User: The target is an anti-sigma factor antagonist from Thiorhodovibrio.

Target sequence: MMPSNGQHLDRNTNSMDILVEKQSDALVFVIKGRLDGSTAPRLQEQLISQLAAAPVVILDCAALDYISSAGLRVLLLATKECKKAKRPFGICNLQNEVQEVFKMSGFSSIIGIFDSREQALEKLVPPA

Starting nanobody, numbered sequentially along the chain: EVQLVESGGGLVQPGGSLRLSCTTSTSVSSLYFVGWYRQAPGKQRELVASILSDGKTGYADSMKGRFTISRDNARNTVFLEMNNLTTEDTAVYYCNALDDSSDDYVPDYWGQGTQVTVSS

In silico complex, binder last:
């Protein structure tokens, strides 16, 4: 029985990594790489499946290098779903190029954007 | 699905001007935003100008006031006026839109674009 050729990858099929961390009462999604049409479905699936279980949701974008319109659409969906569920949602650590896209797309008026994860936690997580 | 067609590119000398057009298959004012992007050889596509559904505009800092985005809702067209062009503006220019009416997974679609070449 021969192994699948899918195990024989010399192409870069993983242009985005997602790490999920719990910090305080927040679920923090650490995004590395590119959020575009080939990677956006993975982020959407992870966010939507965990929204009901997380009191506060934060995207840490320190290692996010690129975002496309498909990526922005996922963030719009996440914003809408968090608002419906009354769960605060914010984004932190945007790199300059990505932050410029957020400004140009009007996202800074609809999503809480913070300079650091610490600031996002302080603002979004209620005091104990 | 929103379809967009770019036109208006060409060869221009440094210091020259061009006006690009992007015609959409749906009402431009109903789209969350329309953006003009460019891709030079070997570079990633970058957003250079945008216009939101409410008419607000945005520009990448690198454009330094040389580009103007506008729209004609009656013709479903978004324009990019580019002035004081330099060889560094040579790229394929694309328009793309964010349509927030669907929750479905949508891959990025990039048509052929319109080539702008700035050369003496």
């Amino acid at each position: 029985m021969m192994p699948s050729n899918g195990q024989h990858l010399d192409r870069n099929t993983n242009s985005m990594d997602i790490l999920v961390e719990k910090q305080s009462d927040a679920l923090v999604f650490v995004i590395k790489g590119r959020l575009d049409g080939s990677t956006a479905p993975r982020l959407q699936e992870q966010l939507i499946s965990q929204l009901a279980a997380a009191p506060v949701v934060i995207l840490d974008c320190a290692a996010l290098d690129y975002i496309s319109s498909a990526g922005l659409r996922v963030l719009l969906l996440a914003t809408k779903e968090c608002k419906k569920a009354k769960r605060p949602f914010g984004i932190c650590n945007l790199q300059n190029e990505v932050q410029e896209v957020f400004k140009m797309s009007g996202f800074s008026s609809i999503i809480g954007i913070f300079d650091s994860r610490e600031q996002a936690l302080e603002k979004l997580v209620p005091p104990a | 699905e929103v379809q967009l067609v770019e036109s208006g590119g060409g060869l221009v000398q440094p210091g020259g001007s061009l006006r690009l057009s992007c015609t959409t298959s749906t009402s431009v004012s109903s789209l969350y935003f329309v953006g003009w992007y460019r891709q030079a050889p070997g570079k990633q596509r970058e957003l250079v100008a945008s216009i939101l559904s409410d008419g607000k505009t945005g520009y990448a800092d690198s454009m330094k006031g040389r580009f103007t985005i506008s729209r004609d809702n009656a013709r479903n067209t978004v324009f990019l006026e580019m002035n004081n062009l330099t060889t560094e503006d040579t790229a394929v220019y694309y328009c793309n839109a964010l349509d927030d009416s669907s929750d479905d997974y949508v891959p990025d679609y990039w048509g052929q674009g319109t080539q702008v070449t700035v050369s003496s």

Model: All structures and binding effects discussed here are predictions, not experimental measurements.

User: What happens on changing the binder's serine 53 to glycine?

Model: Ser53, in CDR2, has no steady target contact. The change is predicted to be beneficial, so this variant becomes the parent for further changes. Glycine makes no steady contact either, leaving the gain unexplained.

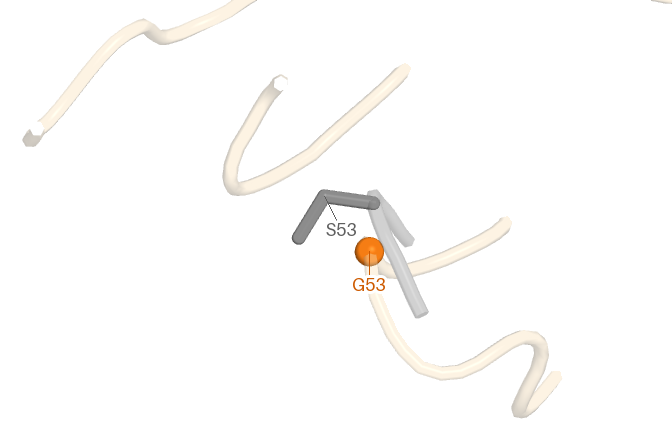
Serine 53 to glycine, with the old side chain gray and the new orange; target residues, otherwise blue, are too distant to appear. Throughout, dashed lines are the polar contacts of just the one model drawn; some don't hold up in repeat predictions, and the text doesn't count them.

User: What about tyrosine 32 to tryptophan with serine 50 to phenylalanine?

Model: Tyr32, in CDR1, lies against target Leu76, Ser105 and Phe107 and hydrogen-bonds to Ser105's backbone. Ser50, in CDR2, touches target Met104 and hydrogen-bonds to its backbone. The pair is predicted to be severely damaging. The binder sits differently, with Trp32 on target Ser69, Leu72 and Arg73, and Phe50 on target Leu76 and Ile110. The original arrangement probably cannot accommodate the combined bulk.

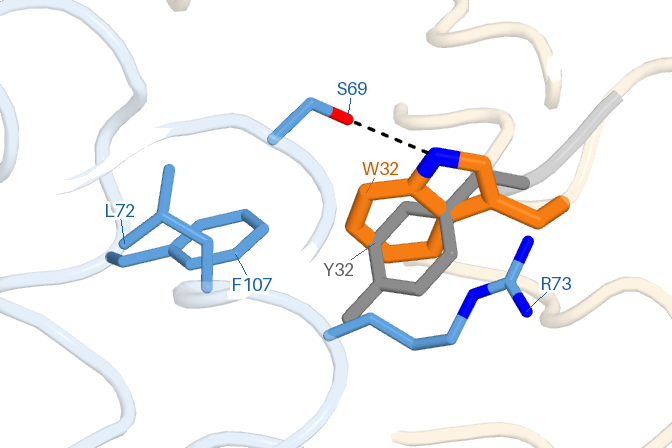
Tyrosine 32 to tryptophan near target Ser69, Leu72 and Arg73, with the parent overlaid on the new pose.

User: And serine 50 to arginine?

Model: Replacing this small neighbor of target Met104 is predicted to destabilize the complex greatly. Arg50 hydrogen-bonds to the target backbone at Lys103 and Met104, and contacts form elsewhere, but binder Leu52 leaves target Ser105. The long side chain may crowd the site.

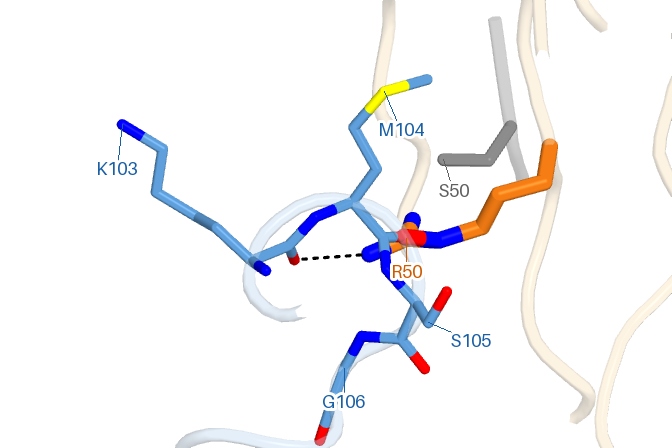
Serine 50 to arginine beside target Lys103, Met104 and Ser105.

User: How about tyrosine 32 to valine with aspartate 104 to tryptophan?

Model: Tyr32 covers the target's Leu76 and Phe107, while Asp104, in CDR3, forms a salt bridge with target Lys84 near Glu81. The variant is predicted to bind far worse. No reliable binding arrangement emerges, so blaming the lost ring or charge is conjecture.

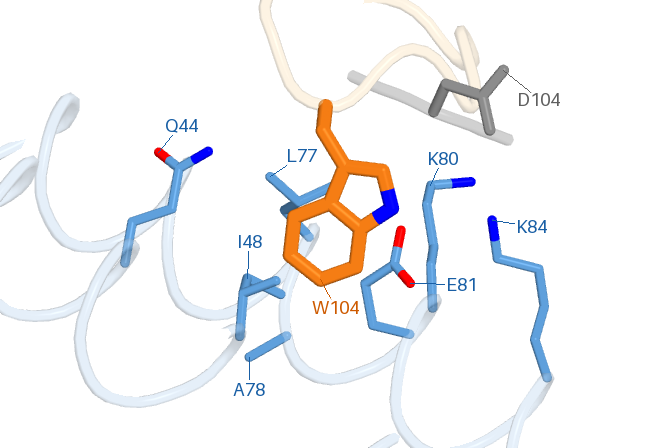
Aspartate 104 to tryptophan, overlaid on the parent's pose near target Leu77, Lys80, Glu81 and Lys84.

User: What does tyrosine 32 to arginine do?

Model: The tyrosine offers both packing and a bond to target Ser105, and its replacement is predicted to be deleterious. Arg32 still reaches target Leu76 and Phe107 but loses Ser105, suggesting that its hydrocarbon stem only partly substitutes.

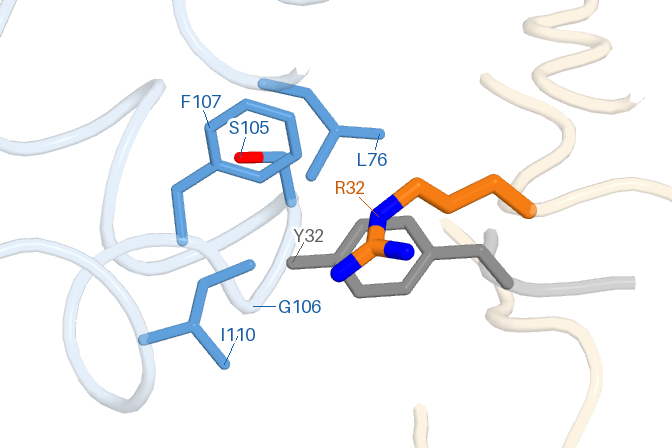
Tyrosine 32 to arginine among target Leu76, Ser105 and Phe107.

User: And tyrosine 32 to glutamate?

Model: Exchanging the same ring for an acid is predicted to be highly damaging. The binder cannot be placed with confidence, perhaps because burying a carboxylate against the target's nonpolar Leu76 and Phe107 is costly.

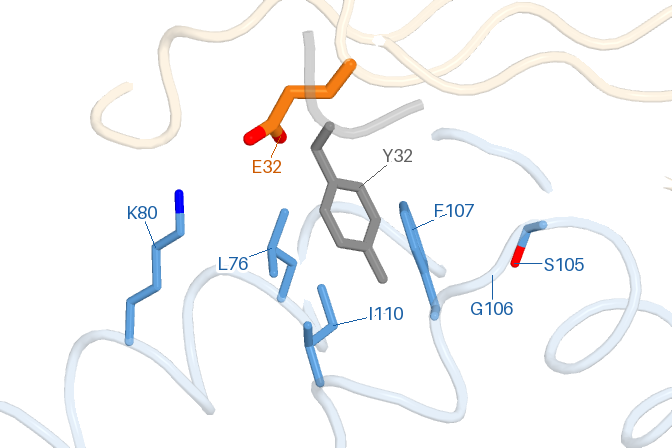
Tyrosine 32 to glutamate near target Leu76, Lys80 and Phe107.

User: What about tyrosine 32 to isoleucine with aspartate 108 to histidine?

Model: Tyr32 hydrogen-bonds to target Ser105, and Asp108, in CDR3, to target Ser69. Binding is predicted to be much worse. The geometry is uncertain, and the cost cannot be divided between the changes.

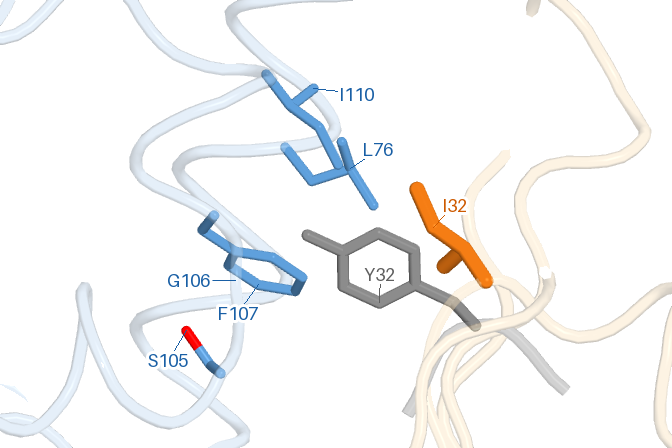
Tyrosine 32 to isoleucine near target Leu76, Ser105 and Phe107.

User: How does asparagine 96 to aspartate fare with leucine 98 to tryptophan?

Model: In CDR3, Asn96 hydrogen-bonds to target Ser69, and Leu98 grazes target Ser69, Leu72 and Arg73. The combination is predicted to be strongly deleterious. Asp96 keeps the bond and Trp98 presses against all three residues, but binder Asp104 loses its salt bridge and binder Val106 leaves target Leu76 and Leu77. Closer local packing may come at the expense of the remaining loop.

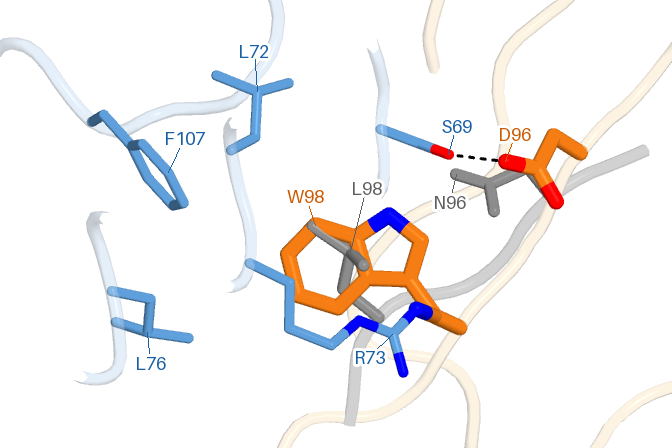
Asparagine 96 to aspartate and leucine 98 to tryptophan beside target Ser69, Leu72 and Arg73.

User: And serine 102 to isoleucine?

Model: Ser102, in CDR3, hydrogen-bonds through its backbone to target Lys80. The change is predicted to destabilize the complex severely. Ile102 only brushes Lys80, and the loop loses contacts with target Leu76, Leu77 and Lys84. A branched, nonpolar side chain may favor another loop shape.

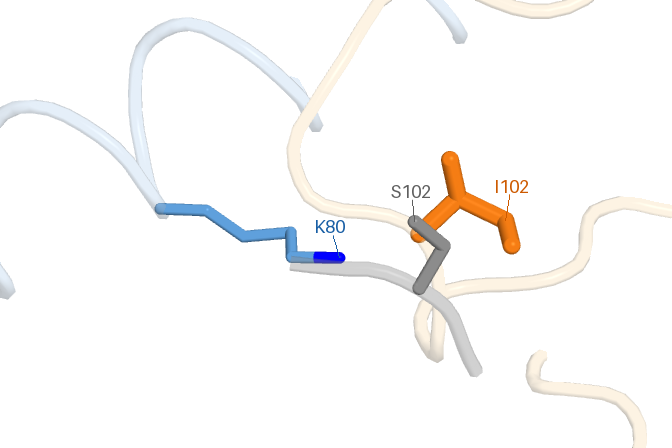
Serine 102 to isoleucine beside target Lys80.

User: What about serine 50 to arginine with aspartate 108 to alanine?

Model: The original residues bond to target Met104 and Ser69, respectively. This variant is predicted to bind far worse. Arg50 again bonds to the target backbone while binder Leu52 loses its contact, and Ala108 merely skims target Arg73. Since Arg50 is costly alone, alanine's share is unclear.

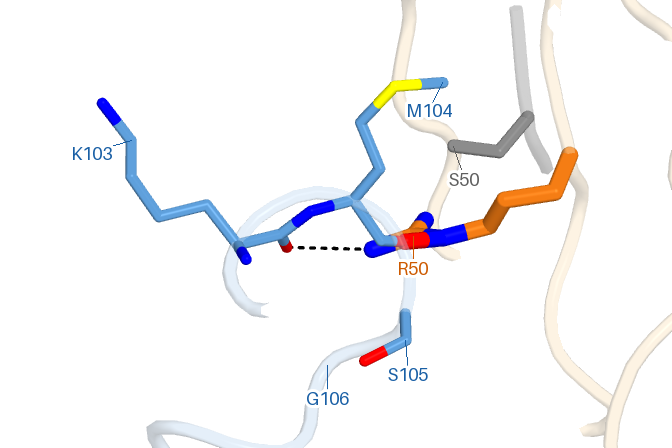
Serine 50 to arginine near target Lys103, Met104 and Ser105.

User: And tyrosine 59 to valine with valine 106 to tryptophan?

Model: Tyr59, in CDR2, lightly touches target Met104, while Val106, in CDR3, nestles among target Arg73, Leu76, Leu77 and Lys80. The pair is predicted to be very damaging. Val59 stays peripheral, and Trp106 retains only Arg73, suggesting that the indole is too large for this helical surface.

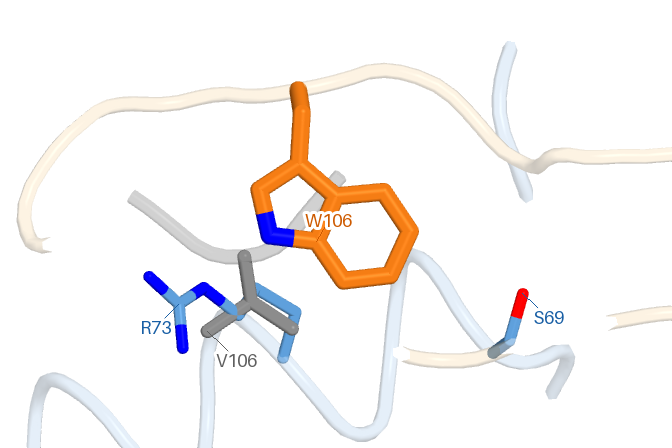
Valine 106 to tryptophan near target Ser69 and Arg73, with the parent overlaid on the new pose.

User: What does tyrosine 32 to phenylalanine do?

Model: This removes the hydroxyl from the ring beside target Ser105, and is predicted to be deleterious. Phe32 rests on target Leu76, Phe107 and Ile110 but lacks the bond to Ser105, so packing alone appears insufficient.

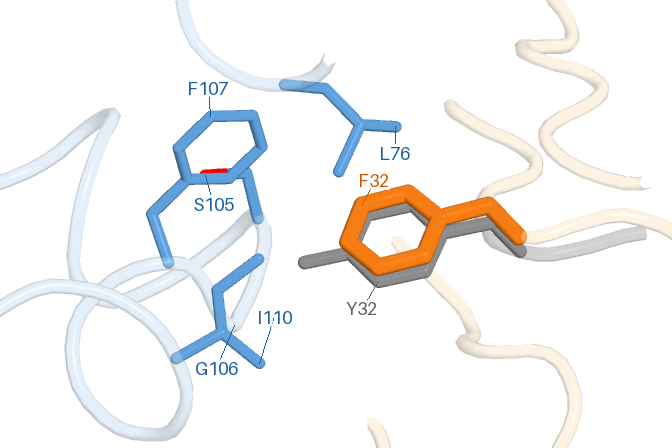
Tyrosine 32 to phenylalanine among target Leu76, Ser105, Phe107 and Ile110.

User: How about tyrosine 32 to leucine with phenylalanine 33 to leucine?

Model: Both CDR1 rings touch target Ser105. Their replacement is predicted to be greatly destabilizing. There is no dependable pose to interpret, though the result matches the other losses of Tyr32.

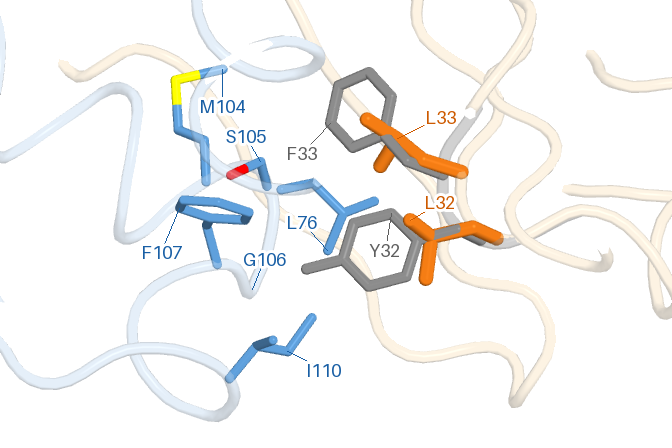
Tyrosine 32 and phenylalanine 33 to leucine near target Leu76, Met104, Ser105 and Phe107.

User: And valine 106 to phenylalanine?

Model: The valine fits among target Arg73, Leu76, Leu77 and Lys80. The variant is predicted to bind much worse. Phe106 keeps only Arg73 and Leu77, binder Ser102 loses its hydrogen bond, and the salt bridge to target Lys84 shifts from binder Asp104 to Asp103. Extra bulk probably displaces the loop.

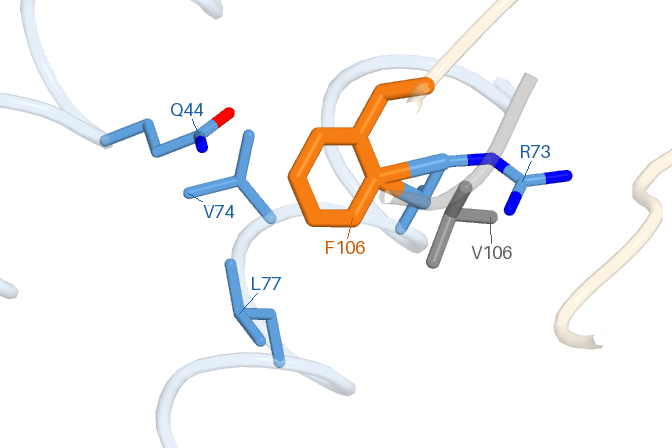
Valine 106 to phenylalanine near target Arg73 and Leu77, with the parent overlaid on the new pose.

User: What about serine 102 to aspartate with aspartate 108 to glutamate?

Model: Ser102 bonds to target Lys80, and Asp108 to target Ser69. The pair is predicted to be advantageous, and both changes enter the parent. Asp102 preserves the backbone bond, while Glu108 keeps its bond to Ser69, packs against it and adds a bond to target Ala70's backbone. Binder Tyr32 also reaches target Ile110. Glutamate's longer reach and an acid near Lys80 could each help, but neither is isolated.

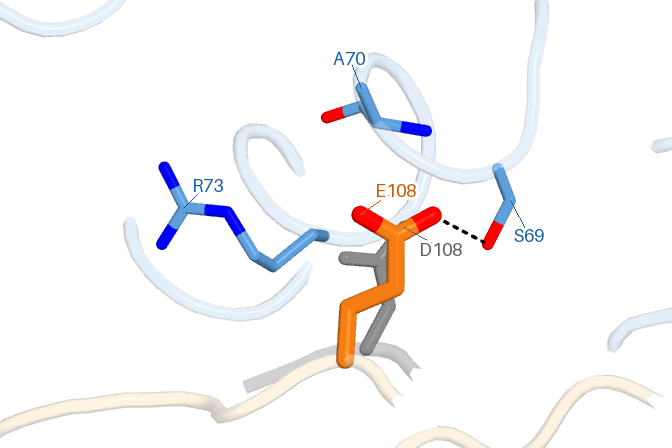
Aspartate 108 to glutamate beside target Ser69, Ala70 and Arg73.

User: And phenylalanine 33 to methionine with proline 107 to glycine?

Model: Phe33 touches target Ser105, while Pro107, in CDR3, has no steady contact. These changes are predicted to stabilize the complex and are kept. Met33 maintains the contact, Gly107 grazes target Arg73, and binder Glu108 gains packing against target Ala70 and Arg73. Glycine's flexibility may let its neighbor settle, though methionine could also contribute.

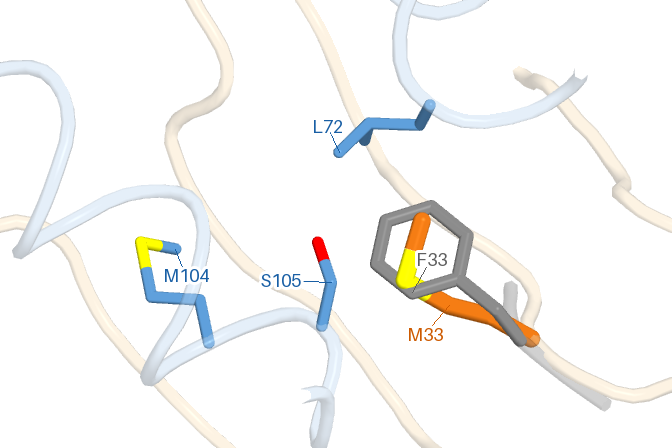
Phenylalanine 33 to methionine beside target Leu72, Met104 and Ser105.

User: Which design comes out best overall?

Model: The one carrying Met33, Gly53, Asp102, Gly107 and Glu108, which is predicted to bind far better than the starting nanobody, with a confidently modelled interface.

Final sequence: EVQLVESGGGLVQPGGSLRLSCTTSTSVSSLYMVGWYRQAPGKQRELVASILGDGKTGYADSMKGRFTISRDNARNTVFLEMNNLTTEDTAVYYCNALDDSDDDYVGEYWGQGTQVTVSS

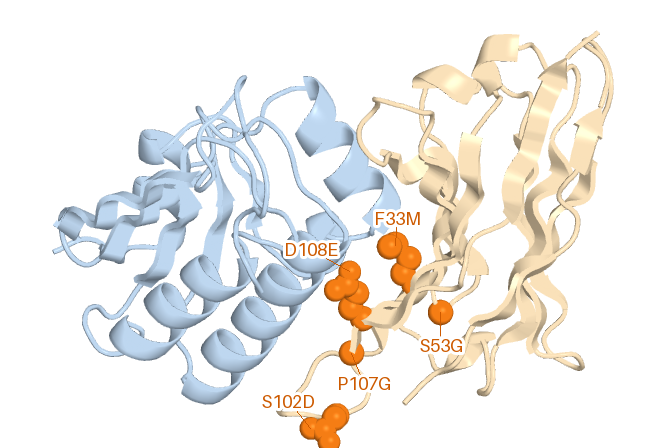
The final complex, with the target pale blue, the binder pale orange and the changed side chains as orange spheres.

User: What does this target want from a binder?

Model: The predictions favor tyrosine at binder position 32, combining a ring against target Leu76, Phe107 and Ile110 with a hydrogen bond to Ser105's backbone. They favor a small serine at 50 beside target Met104, and a compact valine at 106 against the helix bearing target Arg73 and Leu77.

In CDR3, they favor polar partners for target Ser69, here Asn96 and Glu108, and an acidic stretch facing target Lys80 and Lys84. Support for Asp102 with Glu108, and for Met33 with Gly107, comes only in pairs.

They argue against replacing Tyr32, adding bulk at 50 or 106, or placing isoleucine at 102. New contacts are a poor guide when existing ones are lost elsewhere.